User: What is the target, and where is its site?

Reply: It is a TetR-like C-terminal domain-containing protein from Paenibacillus. The modelled site consists of helices and a short connecting loop.

User: Here is the target: MRATYANRRVRPFDSAFYSIQTPDASPLLSHLGYSPASTFVRMYEHIGNNRETYQVMLKGVPGFGWRVLEVIKMSCYEGISALQPDTEQYRVSKDFFITYAAGAHLAIIVSWLENDLPYTPAYMAEQLTNVMGLGLYKAAGVQLVQQEQETN

And here is the starting minibinder, 91 residues long: MRRRRRSGVKYSRETKEDFLEGAILFAKKLKAQAEEKLKKDPNDEQGKKMMKQYKSLRSSIEKLEEALENGDEDEADEYADEVMDRMLYGE

A model of the two together, with the target as the first chain:
Amino acid sequence: MRATYANRRVRPFDSAFYSIQTPDASPLLSHLGYSPASTFVRMYEHIGNNRETYQVMLKGVPGFGWRVLEVIKMSCYEGISALQPDTEQYRVSKDFFITYAAGAHLAIIVSWLENDLPYTPAYMAEQLTNVMGLGLYKAAGVQLVQQEQETN
Amino acid sequence: MRRRRRSGVKYSRETKEDFLEGAILFAKKLKAQAEEKLKKDPNDEQGKKMMKQYKSLRSSIEKLEEALENGDEDEADEYADEVMDRMLYGE
Repeated sequence: MRATYANRRVRPFDSAFYSIQTPDASPLLSHLGYSPASTFVRMYEHIGNNRETYQVMLKGVPGFGWRVLEVIKMSCYEGISALQPDTEQYRVSKDFFITYAAGAHLAIIVSWLENDLPYTPAYMAEQLTNVMGLGLYKAAGVQLVQQEQETN
Repeated sequence: MRRRRRSGVKYSRETKEDFLEGAILFAKKLKAQAEEKLKKDPNDEQGKKMMKQYKSLRSSIEKLEEALENGDEDEADEYADEVMDRMLYGE
């Protein structure tokens, strides 16, 4: 399974992503290999620009969603590998992280399409960047405390 | 999950027709985007790759359409998988 991600000769969505590549995708962070917002913006711009296709395919073609998930997993693998090249720093299984992140993206994409694109691709990418960077509870504004409160 | 030589998936005719519709929409958009890039710069590498993908996809779409017209459901299942691969992976 992991070797499949690393050994792919052809990147999924290569041609589809060319049309949504932003020229201002944080040039400094791109030099360092870090640009999570631009990656998500490109994905959401592509899907939004091909909304009708994705709506038809997701509704009418069994298994299409799973193929899209595979594509997102490859994108998540490339993104996290660039952000964290040191495998010893991972606090959860890398494979578990990739599957979780890709699944969240797919579910959000489905919801976004079903609601007639109520937000821009940039807004979608910003929201998901915040959730992925903070974690679900911090992104929701929930304070997680591992120590007992002395006042309570 | 994806097997390069195996197509074991059977689709209803209605599913294959929906898939054809979506693939045609995708191909039209891809062609228009490739043409826009190549109009700006005929040597744009991204535009060239998109046009190559479009031509490959168009060929597979035509084969799927012909298989459906001929009522060859097994052939149509195989071309549906080929079209999907060319849409998602650019091959």

How certain are the effects of mutating the binder?

Reply: Both the structures and the binding effects are computed, and no experiment has checked them. Each mutant is compared with the parent sequence, the best design up to that point.

User: What does R6K do?

Reply: The starting binder has no reliable placement on the target, so contacts are unknown for all its residues, including Arg6 in a loop. The mutation is predicted to be harmless, though no improvement. Lysine keeps the charge, placement stays uncertain, and the parent sequence is unchanged.

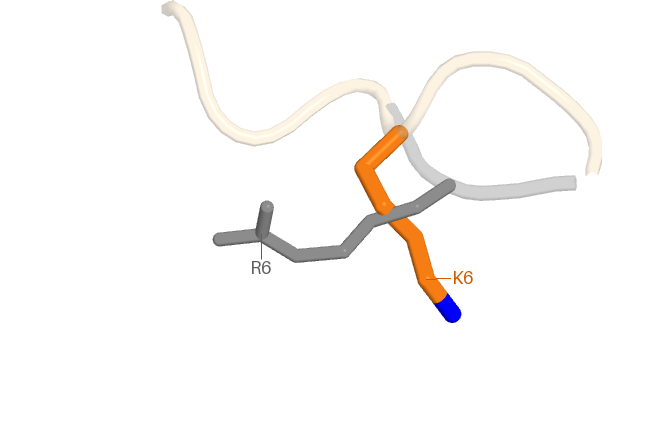
R6K is shown with the old side chain gray and the new one orange; target residues, blue in other close-ups, are too distant to appear. Each close-up shows one of several predicted models, with close polar atoms joined by dashes; a bond that most other predictions lack is treated as absent in the text.

User: And D18E+F19L+K29E+Y89F?

Reply: Three positions lie in helix 1, and Tyr89 is in helix 3. Predicted binding is about the same. The binder still does not settle, and the mutations are not kept.

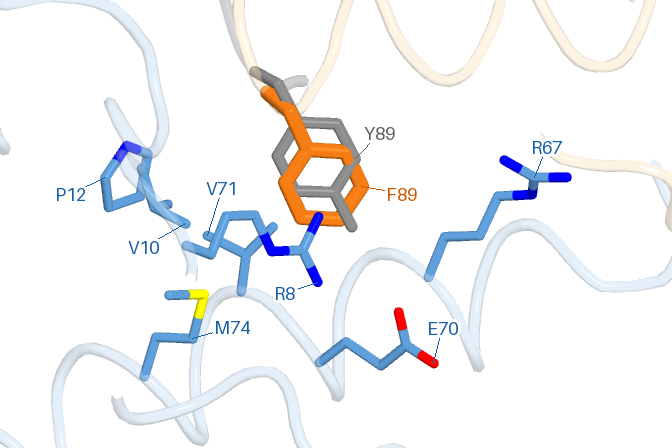
Y89F is shown with target residues including Arg67, Glu70, Val71 and Met74.

User: What about Y11A+L88R?

Reply: These replace a loop aromatic and a helix 3 leucine. The mutant is a poorer predicted binder. Losing hydrophobic surface may matter, but there are no dependable contacts to check.

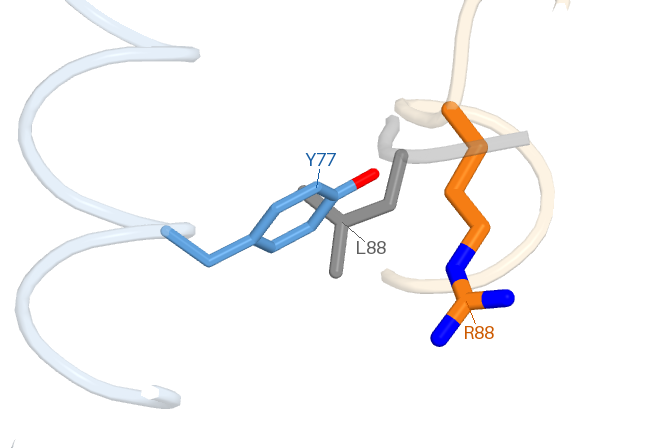
L88R is shown near target Tyr77, with the old binder laid onto the new pose.

User: How does T15V+K49R+M84R+L88Y fare?

Reply: Thr15 is in helix 1, Lys49 in helix 2, and the others in helix 3. The set is predicted to be harmful, for reasons the uncertain placement leaves open.

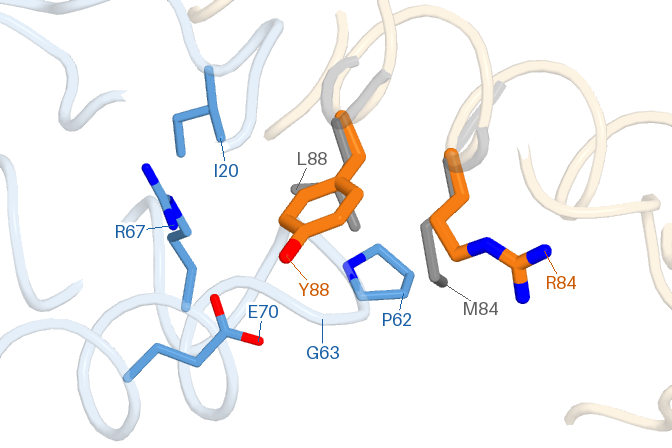
L88Y and M84R appear near target Pro62, Arg67 and Glu70, with the old binder laid onto the new pose.

User: And A23W+K37Q+M50V+D81N?

Reply: These span all three helices, adding bulk at position 23 and removing a negative charge at 81. The result is a poorer predicted binder, with no clear interface to explain why.

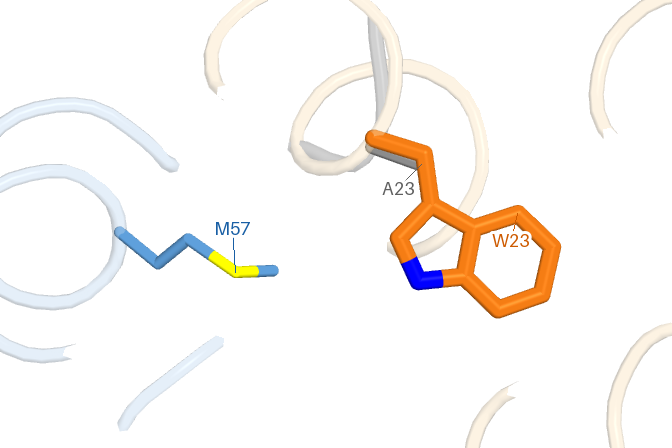
A23W appears beside target Met57, with the old binder superimposed on the new pose.

User: What happens with G22Y+Y89K?

Reply: Helix 1 gains an aromatic ring in place of glycine, while helix 3 loses one. The pair is predicted to be harmful. Placement remains unresolved, and neither mutation can be blamed alone.

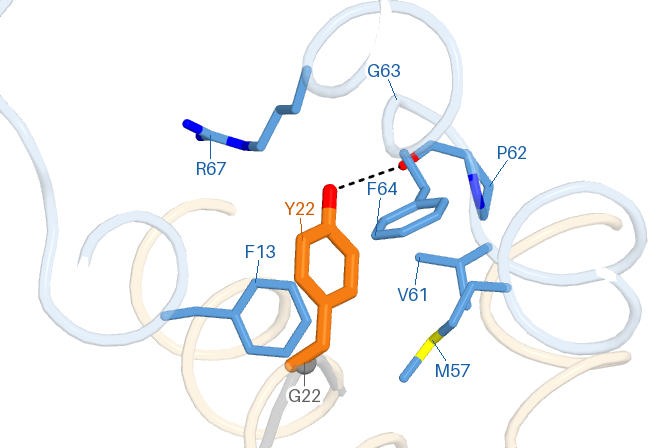
G22Y appears near target Met57, Val61 and Phe64, with the old binder superimposed on the new pose.

User: And M1I+R2V+L25N+D85L?

Reply: These alter the opening loop, Leu25 in helix 1 and Asp85 in helix 3. This mutant is a poorer predicted binder, again without interpretable contacts, so the start remains the parent sequence.

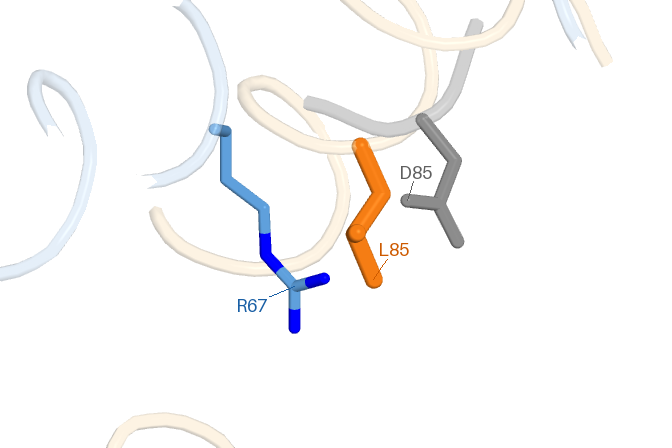
D85L is shown with target Arg67.

User: What about D18T+E36K?

Reply: Both acidic residues sit in helix 1, with no known partners. The mutant is a better predicted binder and becomes the parent sequence. It takes a defined position, with Thr18 resting against target Gly60 and Lys36 making no lasting contact. An uncharged threonine may lie against glycine's exposed backbone more easily than aspartate, although either mutation could contribute.

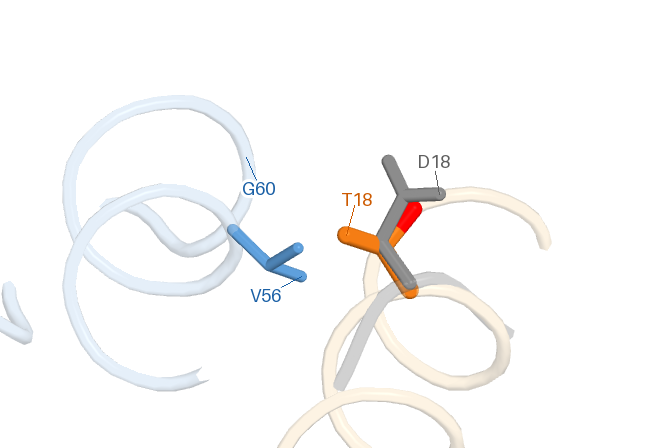
D18T is shown with target Val56 and Gly60.

User: How does A80I+D81E+M84I+E91D fare?

Reply: In helix 3, Asp81 forms a salt bridge with target Arg67, and Met84 lies against target Phe64 and Arg67. Ala80 and the terminal Glu91 have no regular partners. The set is predicted to be helpful and is carried forward. The binder shifts, Glu81 and Ile84 keep those contacts, Ile80 stays off the target, and Asp91 gains a salt bridge to target Arg9. The added charge pair or a snugger fit at 84 could be responsible.

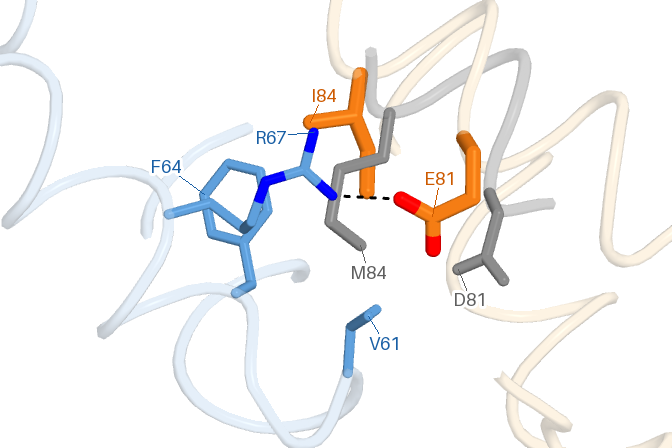
M84I and D81E are shown with target Val61, Phe64 and Arg67.

User: And M1V+K29Y+I84P+L88I?

Reply: Met1 has no stable contact, while Lys29 hydrogen-bonds to the backbone of target Asn49. Ile84 and Leu88 both meet target Phe64 and Arg67, and Leu88 also reaches target Val71. This is a far poorer predicted binder, and its defined placement disappears. Proline, lacking a backbone NH, may disrupt helix 3, though its effect is not isolated.

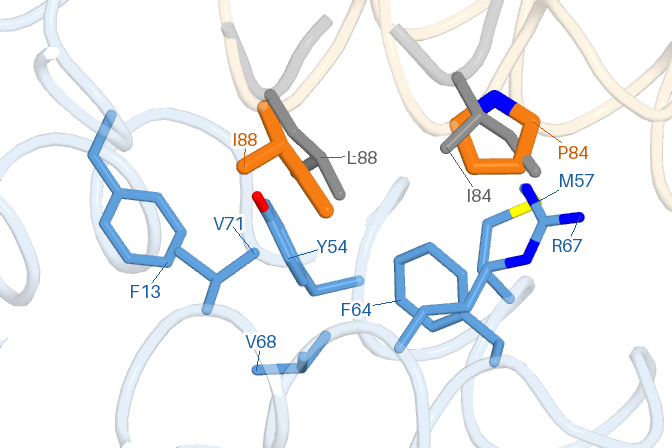
L88I and I84P are shown with target residues including Met57, Phe64, Arg67 and Val71.

User: What does T15R+G22A+F26I+L88Q do?

Reply: Thr15 touches target Val61, and Phe26 lies against target His46, Asn50 and Thr53. The backbones of Gly22 and Phe26 hydrogen-bond to that threonine, while Leu88 covers the patch around target Phe64. The combination is predicted to be very harmful, leaving no reliable binding position. It plausibly spoils hydrophobic packing on two helices at once.

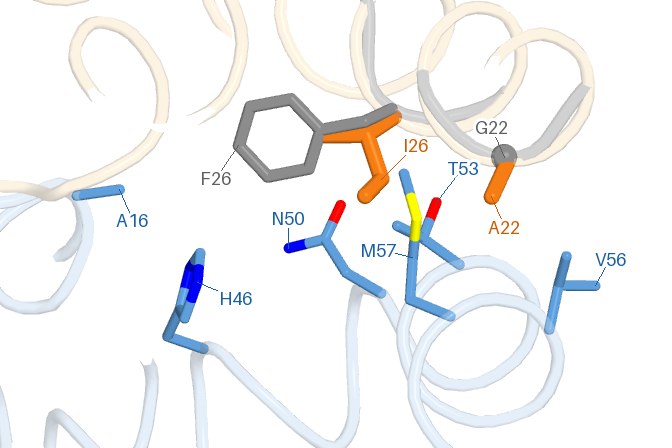
F26I and G22A appear near target His46, Asn50 and Thr53, with the mutant laid onto the earlier pose.

User: And R6E+E81K?

Reply: Arg6 has no consistent partner, and Glu81 pairs with target Arg67. Reversing both charges gives a far poorer predicted binder with no settled placement. A likely cause is that Lys81 turns attraction to the arginine into repulsion.

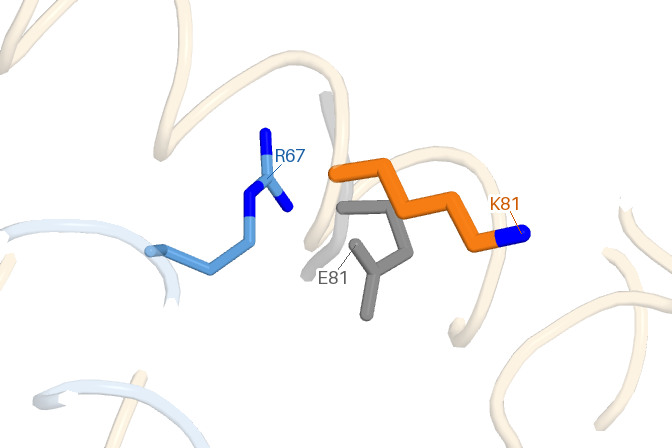
E81K is shown with target Arg67.

User: What about L25M+K29R+Q46E+E81R?

Reply: Leu25 grazes target Glu52 and Thr53, and Gln46 in helix 2 brushes target Ser19. Lys29 bonds to target Asn49, and Glu81 to target Arg67. These mutations are predicted to be very harmful, and the placement is lost. A positive charge at 81 is again the suspect, though it never appears alone.

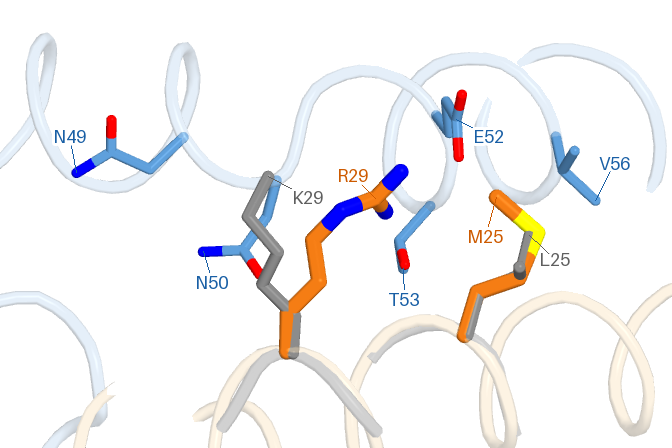
K29R and L25M appear near target Asn49, Glu52 and Thr53, with the mutant laid onto the earlier pose.

User: How does G22A+I24V+L25E+Y89F fare?

Reply: Gly22 bonds to target Thr53, Ile24 has no steady partner, Leu25 skims target Glu52 and Thr53, and Tyr89 meets target Val71 and Met74. The mutant is a poorer predicted binder. In a shifted arrangement, Ala22 contacts target Thr53, Val56 and Met57, Phe89 adds target Glu70, and Glu25 only grazes target Thr53. Binder Phe26 loses its backbone hydrogen bond. The extra methyl at 22 may push helix 1 out of position, or Glu25 may repel target Glu52.

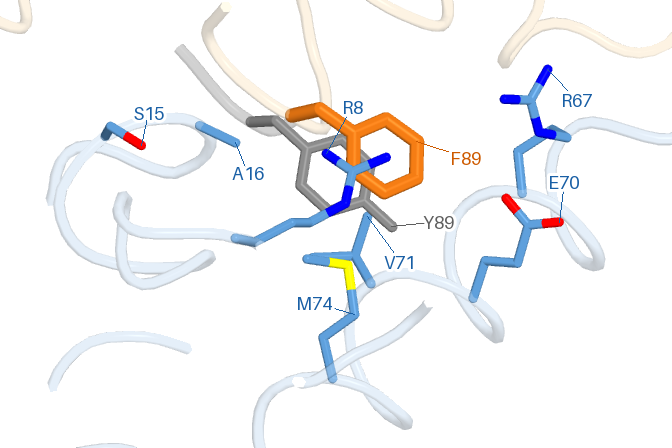
Y89F is shown with target residues including Glu70, Val71 and Met74.

User: And F19V?

Reply: Phe19 in helix 1 rests on target Met57 and Val61. The mutation is predicted to be helpful and joins the parent sequence. Val19 keeps both partners, while Thr15 gains target Pro62 and Thr18 gains target Val56 and Val61. The smaller hydrophobic side chain probably lets its neighbours approach more closely.

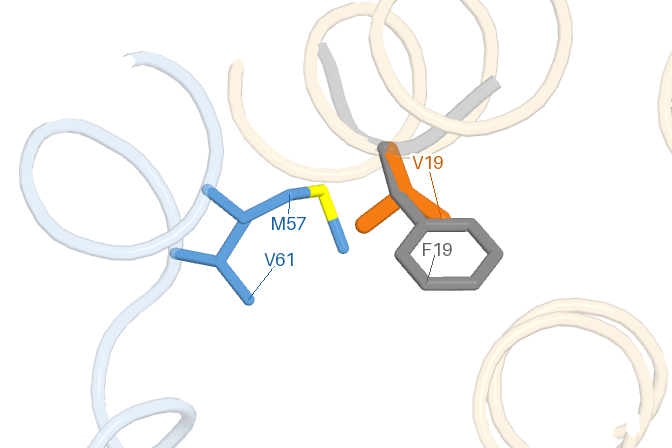
F19V is shown with target Met57 and Val61.

User: What happens with T15V+A23S+K49L+D74E?

Reply: Only Thr15 consistently touches the target, at its Val61 and Pro62. This mutant is a better predicted binder, and all four mutations are kept. The binder shifts, Val15 retains both contacts, and Tyr89 reaches target Arg9. Swapping a hydroxyl for a methyl plausibly suits the nonpolar loop, although the other three mutations could act indirectly. T15V also appeared in an earlier harmful set, so context may matter.

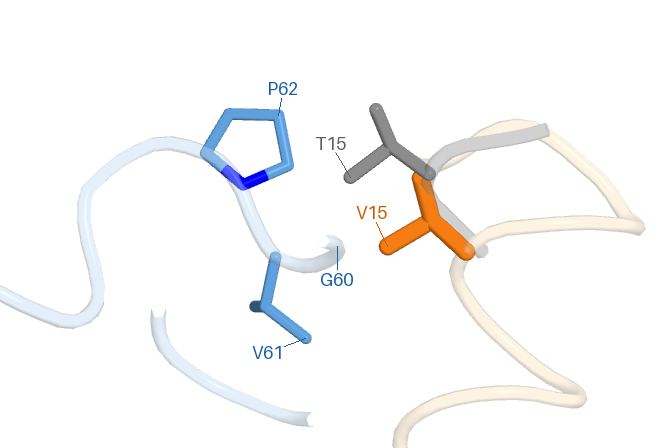
T15V is shown with target Gly60, Val61 and Pro62.

User: What about V15L?

Reply: Val15 sits against target Val61 and Pro62. Leucine here is predicted to be very harmful, so valine stays. The partners are the same but the binder moves, suggesting that the longer side chain fits this loop poorly.

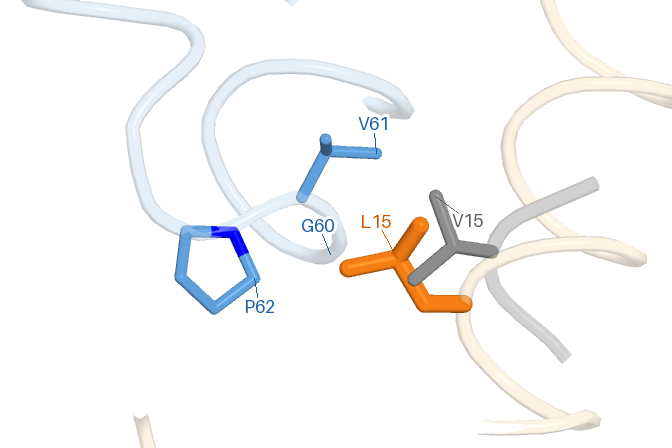
V15L is shown with target Gly60, Val61 and Pro62.

User: And V19Q?

Reply: Val19 contacts target Met57 and Val61. The mutant is a far poorer predicted binder. Gln19 keeps both partners and Tyr89 gains target Arg8, but as the binder shifts, Thr18 loses target Val56 and Val61, and Leu25 loses target Glu52. A longer, polar side chain probably disturbs the close hydrophobic fit.

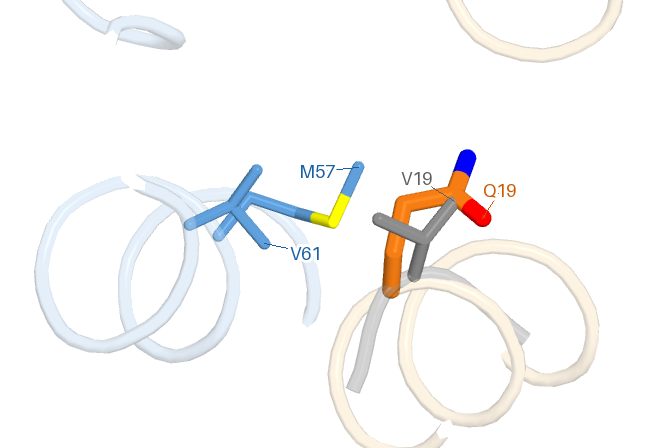
V19Q is shown with target Met57 and Val61.

User: Which design is best overall?

Reply: The one carrying T15V+D18T+F19V+A23S+E36K+K49L+D74E+A80I+D81E+M84I+E91D is a far better predicted binder than the start, with a confidently modelled interface.

Its sequence is: MRRRRRSGVKYSREVKETVLEGSILFAKKLKAQAEKKLKKDPNDEQGKLMMKQYKSLRSSIEKLEEALENGDEEEADEYIEEVIDRMLYGD

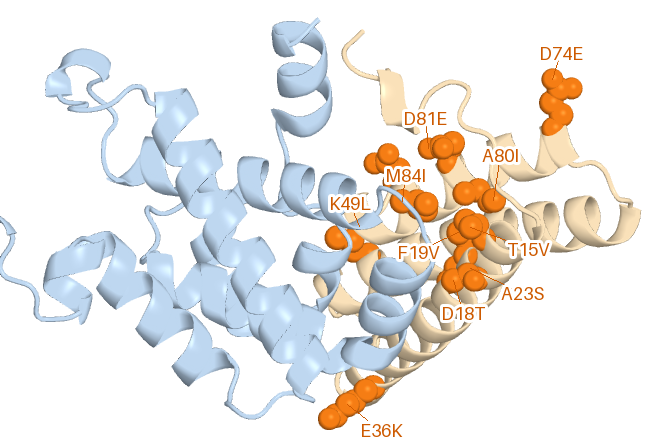
The final complex is shown with the target pale blue, the binder pale orange, and side chains that differ from the start as orange spheres.

User: What does this target want from a binder?

Reply: The predictions favor an interface built on helices 1 and 3. In helix 1, compact Val15, Thr18 and Val19 fit the target's largely nonpolar stretch from Val56 to Pro62. Gly22 and Phe26 offer backbone hydrogen bonds to target Thr53, Phe26 also covers target His46 and Asn50, and Lys29 bonds to the backbone of target Asn49.

In helix 3, they favor hydrophobic Ile84, Met87, Leu88 and Tyr89 across target Met57, Phe64 and Val71. An acidic residue at 81 pairs with target Arg67, which also hydrogen-bonds to binder Tyr11.

The clearest things to avoid are leucine at 15 and bulky or polar side chains at 19. With less certainty, because these came in combinations, the predictions also disfavor positive charge at 81, proline at 84, polar residues at 88 and anything larger than glycine at 22.